Editing a nanobody against DNA polymerase III subunit beta

The target is a protein annotated as DNA polymerase III subunit beta, from an unclassified Treponema; the sequence may cover just one domain. The site spans helices, strands and loops, and mixes hydrophobic patches with charged side chains. The binder is a nanobody of 117 residues. All structures and changes in binding described here are computed predictions, and no measurement has confirmed them.

Target sequence: MTLGLTEDDLRYIRDTLARFPEVERAAVFGSRAKGTHKPGSDIDLAIWGESVSFSVVAALRAALQDEGPMPYLVDVVDRSHLEHHDLAGHIDRVGMEVYRRG

Starting nanobody: QVQLAESGGGLVQPGGSLRLSCSASGGDLSLYLMGWYRQAPGKQRELVASIIGRRWGTTNYADSVKGRFTISRDNVEKRVYLEMNNLKPEDTAVYYCNAQRGGVHYWGQGTQVTVSS

Structure prediction before any mutation:
């Protein structure tokens, strides 16, 4: 199981990301990327795209966490416009890419 | 199911500061898109600031308040804050705390902020 997620989970994540043309790529970070997660751990998702906005972040989080079949809580971070350099460094060091457009 | 209550409103002079607090009960605050809205008499309710995310909160601000207002959240104390600095008369409004999940909005009863000489 990649990142402690099933193939169905990963398919849902990718299909959902594909619905947002503003998102160019995405990576899982945090405990799942470090291999320190528990079965119910959150999904921490970083997304890239010049056109990513707060509304994209909010809608994507709702689609992954609230509107779909996965049992996990989801945090979404806009890495392209992130000013928090420690978090950016963490994402860059541990992030495992799960989606790339085109 | 979440219930919200605002506090910290009042009368201040232009250039002054206030800190609004929103207490939440009946839910885990970190699951919601949290926000502050305001409504001046005769105007539509407008978004002031939002915060979303469990651990890595992402914030958003109305253009009219950027650089002056800061939204923050304390998930342990179940509170959302709005720090308002350099207040202007046009900031005069009733301020509402809002929680949103799954298309459902929960509102507090509001707290009055008046900026006047």
């Amino acid at each position: 199981m990649t990142l402690g997620l099933t193939e169905d989970d990963l398919r849902y994540i990718r299909d959902t990301l594909a619905r947002f043309p503003e998102v160019e790529r995405a990576a899982v970070f945090g405990s799942r990327a470090k291999g320190t997660h528990k079965p119910g751990s959150d999904i921490d998702l970083a997304i890239w795209g010049e056109s990513v906005s707060f509304s994209v972040v909010a809608a994507l989080r709702a689609a992954l966490q609230d509107e779909g079949p996965m049992p996990y809580l989801v945090d979404v971070v806009d890495r392209s416009h992130l000013e928090h350099h420690d978090l950016a460094g963490h994402i860059d060091r541990v992030g495992m890419e799960v989606y790339r457009r085109g | 199911q979440v219930q919200l209550a605002e506090s910290g409103g009042g009368l201040v002079q232009p250039g002054g500061s206030l800190r609004l607090s929103c207490s939440a009960s009946g839910g885990d605050l970190s699951l919601y898109l949290m926000g502050w809205y305001r409504q001046a008499p005769g105007k539509q309710r407008e978004l002031v600031a939002s915060i979303i995310g469990r651990r890595w909160g992402t914030t958003n601000y109305a253009d009219s308040v950027k650089g002056r207002f800061t939204i923050s959240r304390d998930n342990v104390e179940k509170r959302v804050y709005l720090e308002m600095n350099n207040l202007k008369p046009e900031d005069t409004a009733v301020y509402y705390c809002n929680a949103q999940r799954g298309g459902v909005h929960y509102w507090g009863q509001g707290t009055q902020v008046t900026v006047s000489s």

Numbering runs sequentially along each chain and follows no antibody scheme. Target residues are always labelled as such; all others belong to the nanobody.

At the start, Leu33, Ser50, Ile52, Thr58 and Asn60 gather around target Phe54. In CDR2, Arg54 and Arg55 form salt bridges with target Asp42 and Asp44 respectively, and both make backbone hydrogen bonds to target Asp75. Trp56 lies against target Phe29, Val77 and Leu87. CDR1 reaches target Arg61 and Leu73, while Arg101 in CDR3 pairs with target Asp66. This design is the current lead as the edits begin.

1. Q: What do Ile52→Ser, Arg55→Glu and Gln100→Glu do together? A: The mutant ranks far worse than the current lead. It has no reliable docked position, so its contacts cannot be read. Ile52 covers target Phe54, Ala58 and Arg61 in the lead, and Gln100 has no stable partner. Shrinking that hydrophobic side chain and placing an acid beside target Asp44 could both be costly.

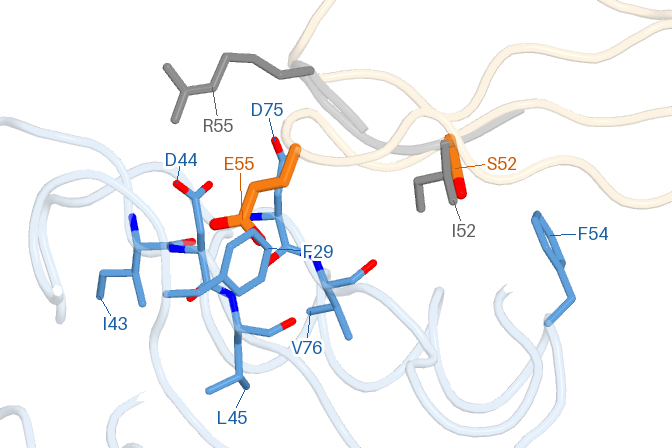
Ile52→Ser and Arg55→Glu, laid onto the earlier design's pose near target Asp44, Phe54 and Asp75, with old side chains gray, new ones orange and target residues blue. The close-ups each come from a single predicted structure, whose polar contacts are dashed; the text follows the consensus of the predictions, so the two can differ.

2. Q: How do Leu33→Arg, Arg54→Leu and Arg55→Lys fare? A: Predicted affinity is lower. Leu54 keeps the backbone bond to target Asp75 and adds contact with target Val74, but cannot form the salt bridge to target Asp42. Arg33 still meets target Phe54, and Lys55 retains both bonds of the old arginine. The missing bridge is a plausible cause, though no edit is isolated.

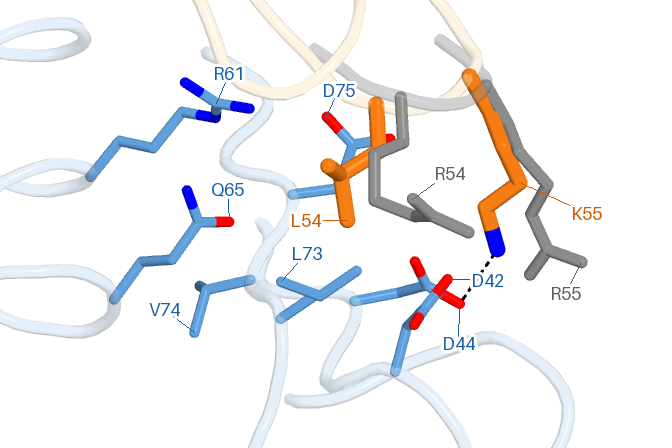
Arg54→Leu and Arg55→Lys beside target Asp42, Asp44, Leu73 and Asp75.

3. Q: What follows from Arg55→Lys, Trp56→Tyr and Gly102→Arg? A: This mutant is superior by the score and becomes the current lead. Tyr56 keeps the tryptophan's partners and adds target Asp44 and Asp75. In CDR3, Arg102 hydrogen-bonds to the backbone of target Asp66, which glycine only grazed. Meanwhile, position 55 loses its salt bridge, and Arg54 packs less against target Asp42 and Asp75. The gain belongs to the edits as a group.

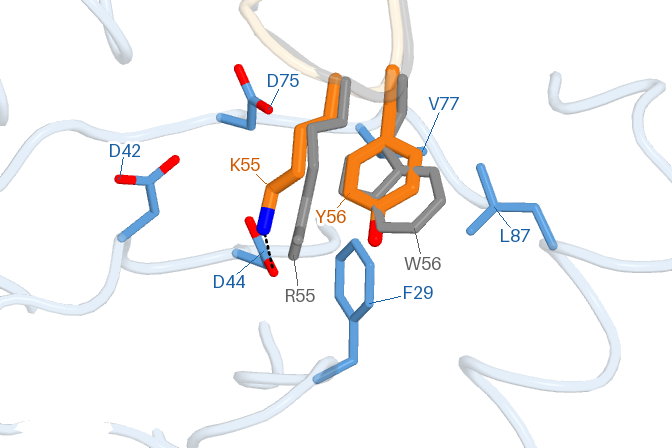
Trp56→Tyr and Arg55→Lys among target Phe29, Asp44, Asp75, Val77 and Leu87.

4. Q: What happens with Leu31→Asn, Leu33→Val and Thr59→Val? A: The mutant ranks worse. In CDR1, Leu31 rests on target Leu73, whereas polar Asn31 only brushes it and target Arg61 and Gln65. Val33 still contacts target Phe54, and position 59 stays marginal. Losing the leucine pairing may explain the drop.

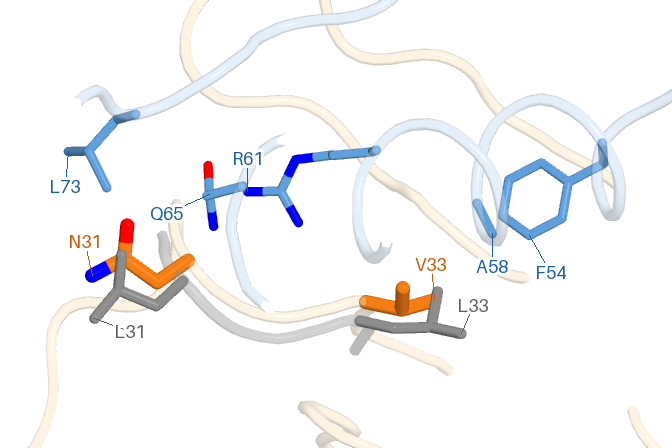
Leu31→Asn and Leu33→Val near target Phe54, Arg61, Gln65 and Leu73.

5. Q: What is the effect of Gly57→Pro in CDR2? A: Predicted affinity is much higher, and this mutant takes over as the current lead. Neither residue makes a lasting target contact, and Tyr56 even loses its contact with target Val77, so the contacts do not explain the gain. Proline restricts the backbone and may hold the loop in a shape suited to the site.

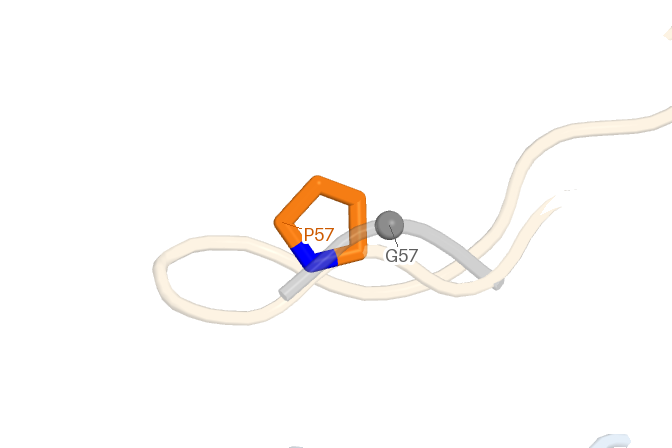
Gly57→Pro, with no target residue close enough to be drawn.

6. Q: How does the combination of Ser30→Leu, Gly53→Glu and Thr59→Ala compare? A: It is far inferior by the score. Where Gly53 lightly touches the target, Glu53 presses against the like charge of target Asp75. Arg54, Lys55 and Tyr56 all lose their backbone bonds to that aspartate, and new salt bridges from Lys55 apparently cannot compensate. Contacts at positions 30 and 59 are unchanged, which casts suspicion on Glu53.

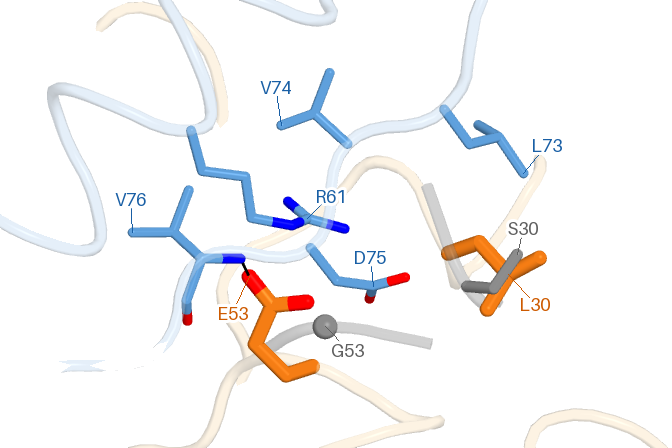
Gly53→Glu and Ser30→Leu near target Arg61, Leu73 and Asp75.

7. Q: Where do Gly53→Pro, Thr59→Met and Arg101→Thr leave the design? A: It ranks worse than the current lead. Thr101 gives up the salt bridge to target Asp66, while Pro53 and Met59 hardly reach the target. Arg54 loses its backbone bond to target Asp75 and sits near the like charge of target Arg61. Either CDR2 or CDR3 could account for the decline.

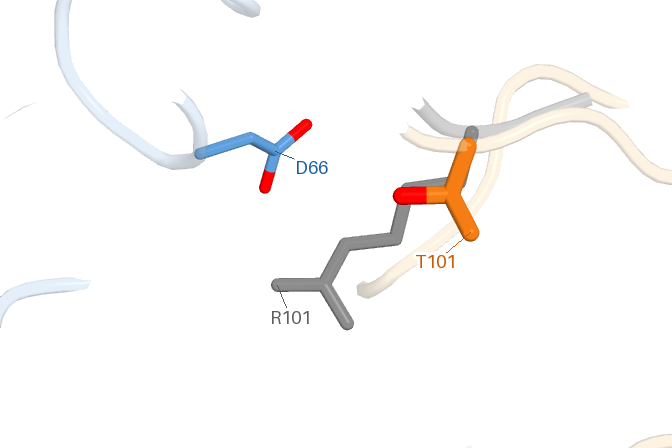
Arg101→Thr beside target Asp66.

8. Q: What does Tyr56→Phe change? A: Predicted affinity is about the same, and the current lead stays. Phe56 no longer packs against target Asp75, but keeps the backbone bond to it and still meets target Phe29, Asp44 and Leu87. The tyrosine hydroxyl therefore seems dispensable.

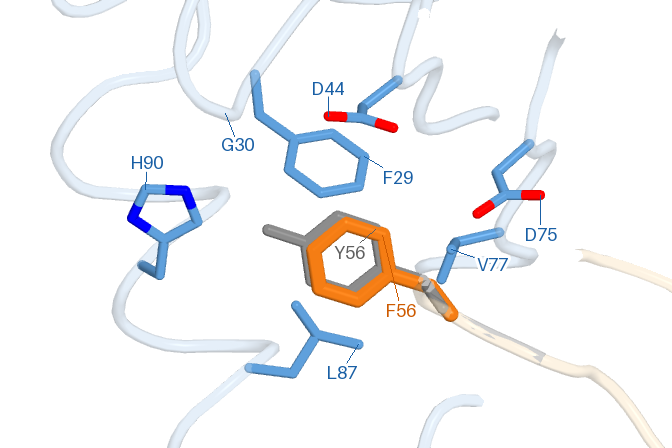
Tyr56→Phe among target Phe29, Asp44, Asp75 and Leu87.

9. Q: What does Gly53→Glu do alone? A: The mutant ranks far worse. Glu53 only skims target Arg61, yet Arg54 and Tyr56 lose their backbone bonds to target Asp75. Arg54 and Lys55 gain salt bridges with the target's aspartates, without rescuing the result. This edit is enough for a large loss, probably because it disturbs how the loop lies along the target strand.

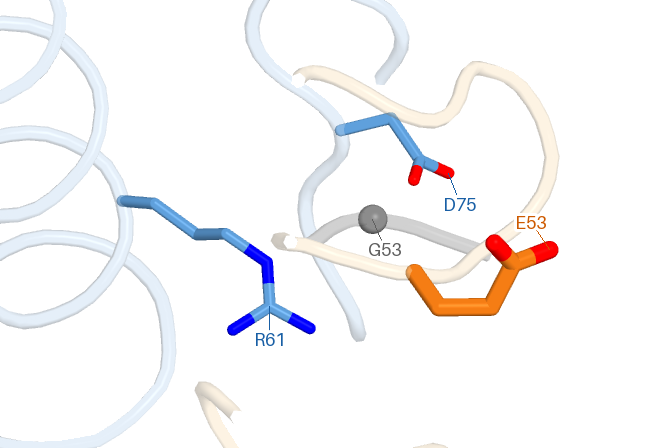
Gly53→Glu beside target Arg61 and Asp75.

10. Q: How does Arg102→Pro perform? A: The score is essentially level, so the edit is not kept. In the current lead, Arg102 has only a glancing contact with target Asp66. Pro102 nestles against target Ala62, Asp66 and Glu67, but Arg101 loses its packing on target Asp66. These changes may cancel, and a positive charge at 102 looks unnecessary.

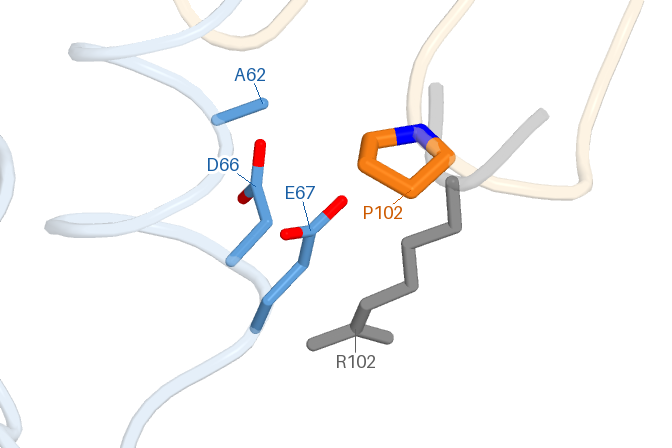
Arg102→Pro beside target Ala62, Asp66 and Glu67.

11. Q: What comes of Gly53→Trp? A: Predicted affinity is much lower. The large ring finds no steady partner. Arg54 trades its backbone bond to target Asp75 for a salt bridge and lies near target Arg61, while Tyr56 loses contact with target Asp44. Tryptophan is uncharged, so acidity cannot be the whole problem at 53; bulk or backbone shape probably matters.

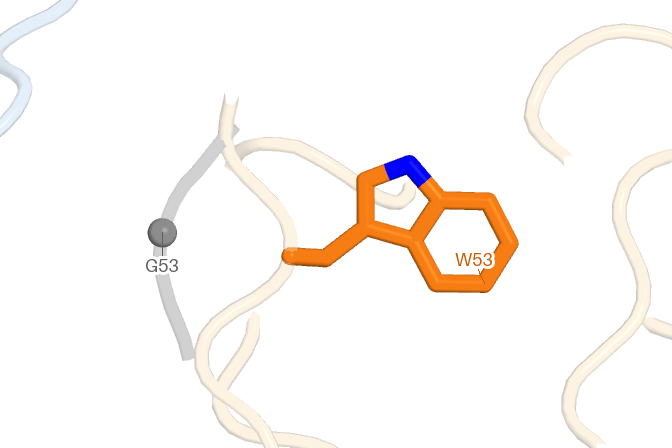
Gly53→Trp, with the old binder laid onto the new pose and no target residue close enough to be drawn.

12. Q: What is the result of Ser30→Ile, Leu33→His and Thr59→Arg? A: The mutant ranks about even with the current lead, which remains in place. Ile30 keeps the backbone bond to target Arg61 and adds contact with target Leu73. His33 sits on target Phe54 as leucine does, and Arg59 remains peripheral. These positions appear tolerant, although opposing effects could be hidden.

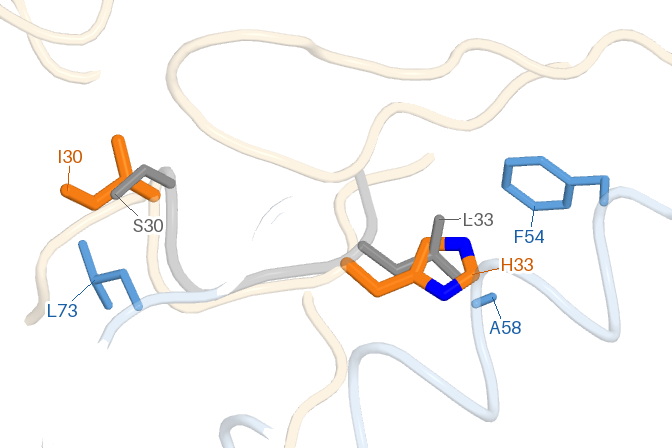
Ser30→Ile and Leu33→His near target Phe54, Ala58 and Leu73.

13. Q: How does Tyr56→Arg fare? A: By the score, it is far inferior. Arg56 still reaches target Phe29 and Leu87 and keeps the backbone bond to target Asp75, but loses contact with target Asp44 and forms no salt bridge. A flexible, charged side chain probably fills this partly hydrophobic patch less well than a flat ring.

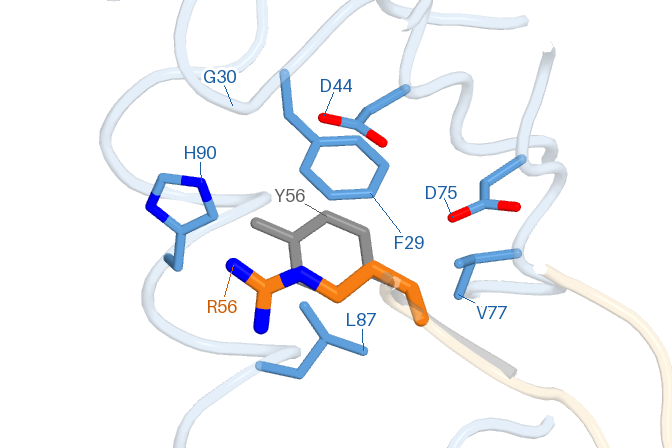
Tyr56→Arg among target Phe29, Asp44, Asp75 and Leu87.

14. Q: What about Ile52→Leu, Tyr56→Arg and Thr58→His together? A: Predicted affinity again falls far below that of the current lead. Leu52 adds target Val57 to the isoleucine's partners, and His58 stays on target Phe54. Arg56 and Lys55 both form salt bridges with target Asp44, but position 56 loses its backbone bond to target Asp75. Arg56 alone causes a large drop, so the other edits need not be at fault.

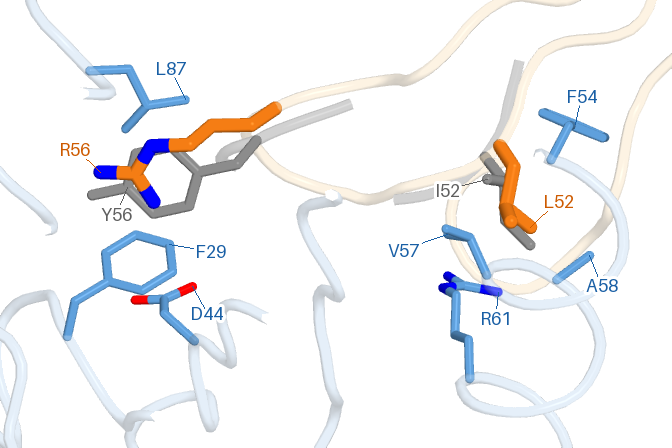
Tyr56→Arg and Ile52→Leu near target Phe29, Asp44, Phe54, Val57 and Leu87.

15. Q: What does Tyr56→Ile do? A: This mutant ranks worse. Ile56 contacts target Phe29, Val77 and Leu87, but loses target Asp44 and Asp75, including the backbone bond. Lys55 gains a salt bridge to target Asp42. Hydrophobicity alone seems insufficient, perhaps because a short, branched side chain cannot span the surface that a ring covers.

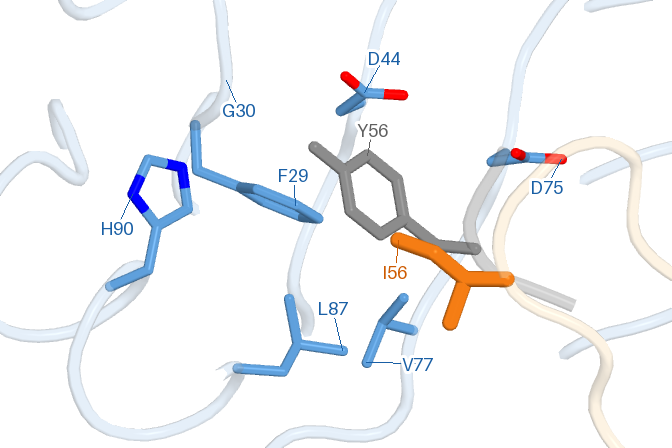
Tyr56→Ile among target Phe29, Asp44, Asp75, Val77 and Leu87.

16. Q: How does Gly53→Gln compare? A: It is inferior by the score. Unlike glycine, Gln53 packs against target Arg61, Asp75 and Val76, and hydrogen-bonds to the backbone of target Val76. However, Leu33 leaves target Phe54, Ile52 leaves target Arg61, and Arg54 loses its backbone bond to target Asp75. The new contacts seem to come at the expense of the surrounding fit.

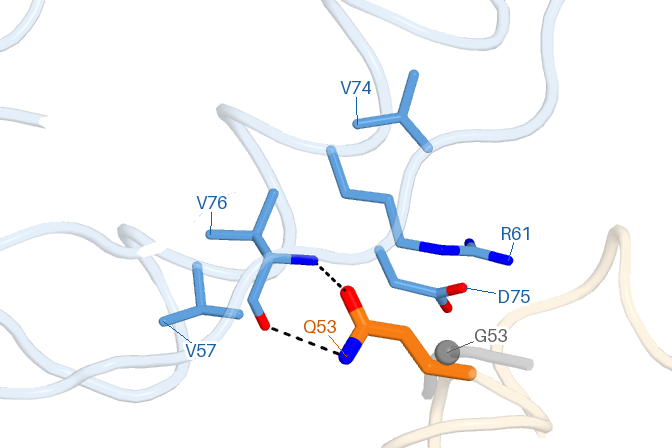
Gly53→Gln beside target Arg61, Asp75 and Val76.

17. Q: What do Arg54→Tyr, Tyr56→Phe and Arg101→Gly produce? A: Predicted affinity is far lower. Tyr54 keeps the backbone bond to target Asp75, but loses the bridge to target Asp42 and the contact with target Leu73. Gly101 lets go of target Asp66. Phe56 preserves the tyrosine's contacts and is neutral alone, so the arginine replacements are the likely cause, in unknown proportions.

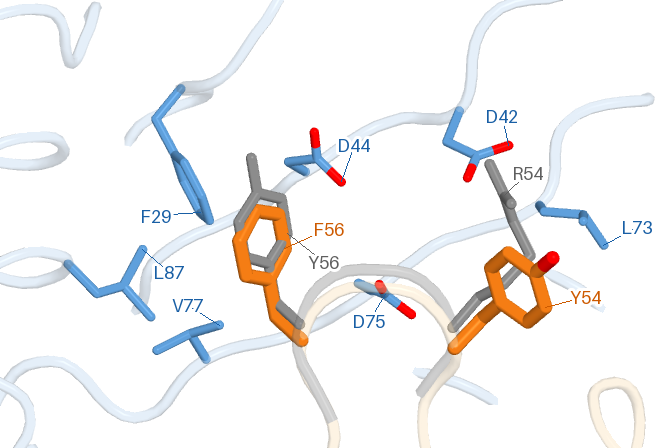
Tyr56→Phe and Arg54→Tyr near target Phe29, Asp42, Leu73 and Asp75.

The best design overall is mutant 5, which carries Arg55→Lys, Trp56→Tyr, Gly57→Pro and Gly102→Arg. It ranks far better than the starting nanobody, and its interface is predicted with confidence.

Final nanobody: QVQLAESGGGLVQPGGSLRLSCSASGGDLSLYLMGWYRQAPGKQRELVASIIGRKYPTTNYADSVKGRFTISRDNVEKRVYLEMNNLKPEDTAVYYCNAQRRGVHYWGQGTQVTVSS

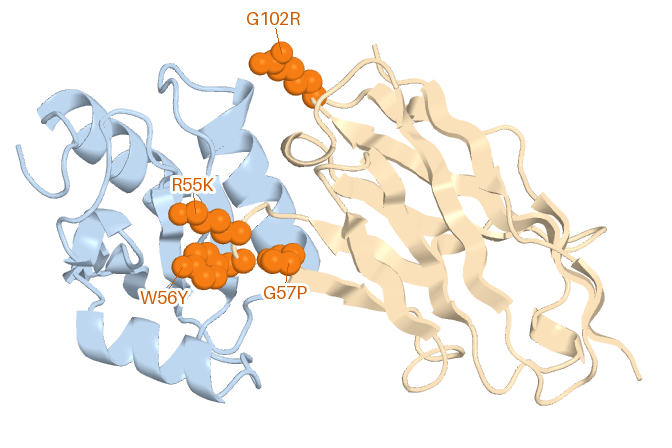
The whole final complex, with the target pale blue, the binder pale orange and side chains that differ from the start shown as orange spheres.

For this target, the predictions favor a CDR2 loop whose residues 54 to 56 make backbone hydrogen bonds to target Asp75. They favor glycine at 53, since every mutant replacing it ranks worse and loses the bond from Arg54, and proline at 57, probably for its rigidity. Position 56 does best with an aromatic ring against target Phe29 and Leu87, with tyrosine and phenylalanine about equal.

The evidence elsewhere comes from combined edits and is less certain. It supports hydrophobic side chains at 31, against target Leu73, and at 52, within the cluster around target Phe54. It also supports arginines at 54 and 101, paired with target Asp42 and Asp66, and a basic residue at 55. Positions 30, 33, 59 and 102 appear to allow some variety.

The predictions argue against a side chain at 53, arginine or isoleucine at 56, and acids facing the target's aspartates. Extra salt bridges do not rescue mutants that lose backbone bonds to target Asp75, so the loop's fit along that strand is the first thing to preserve.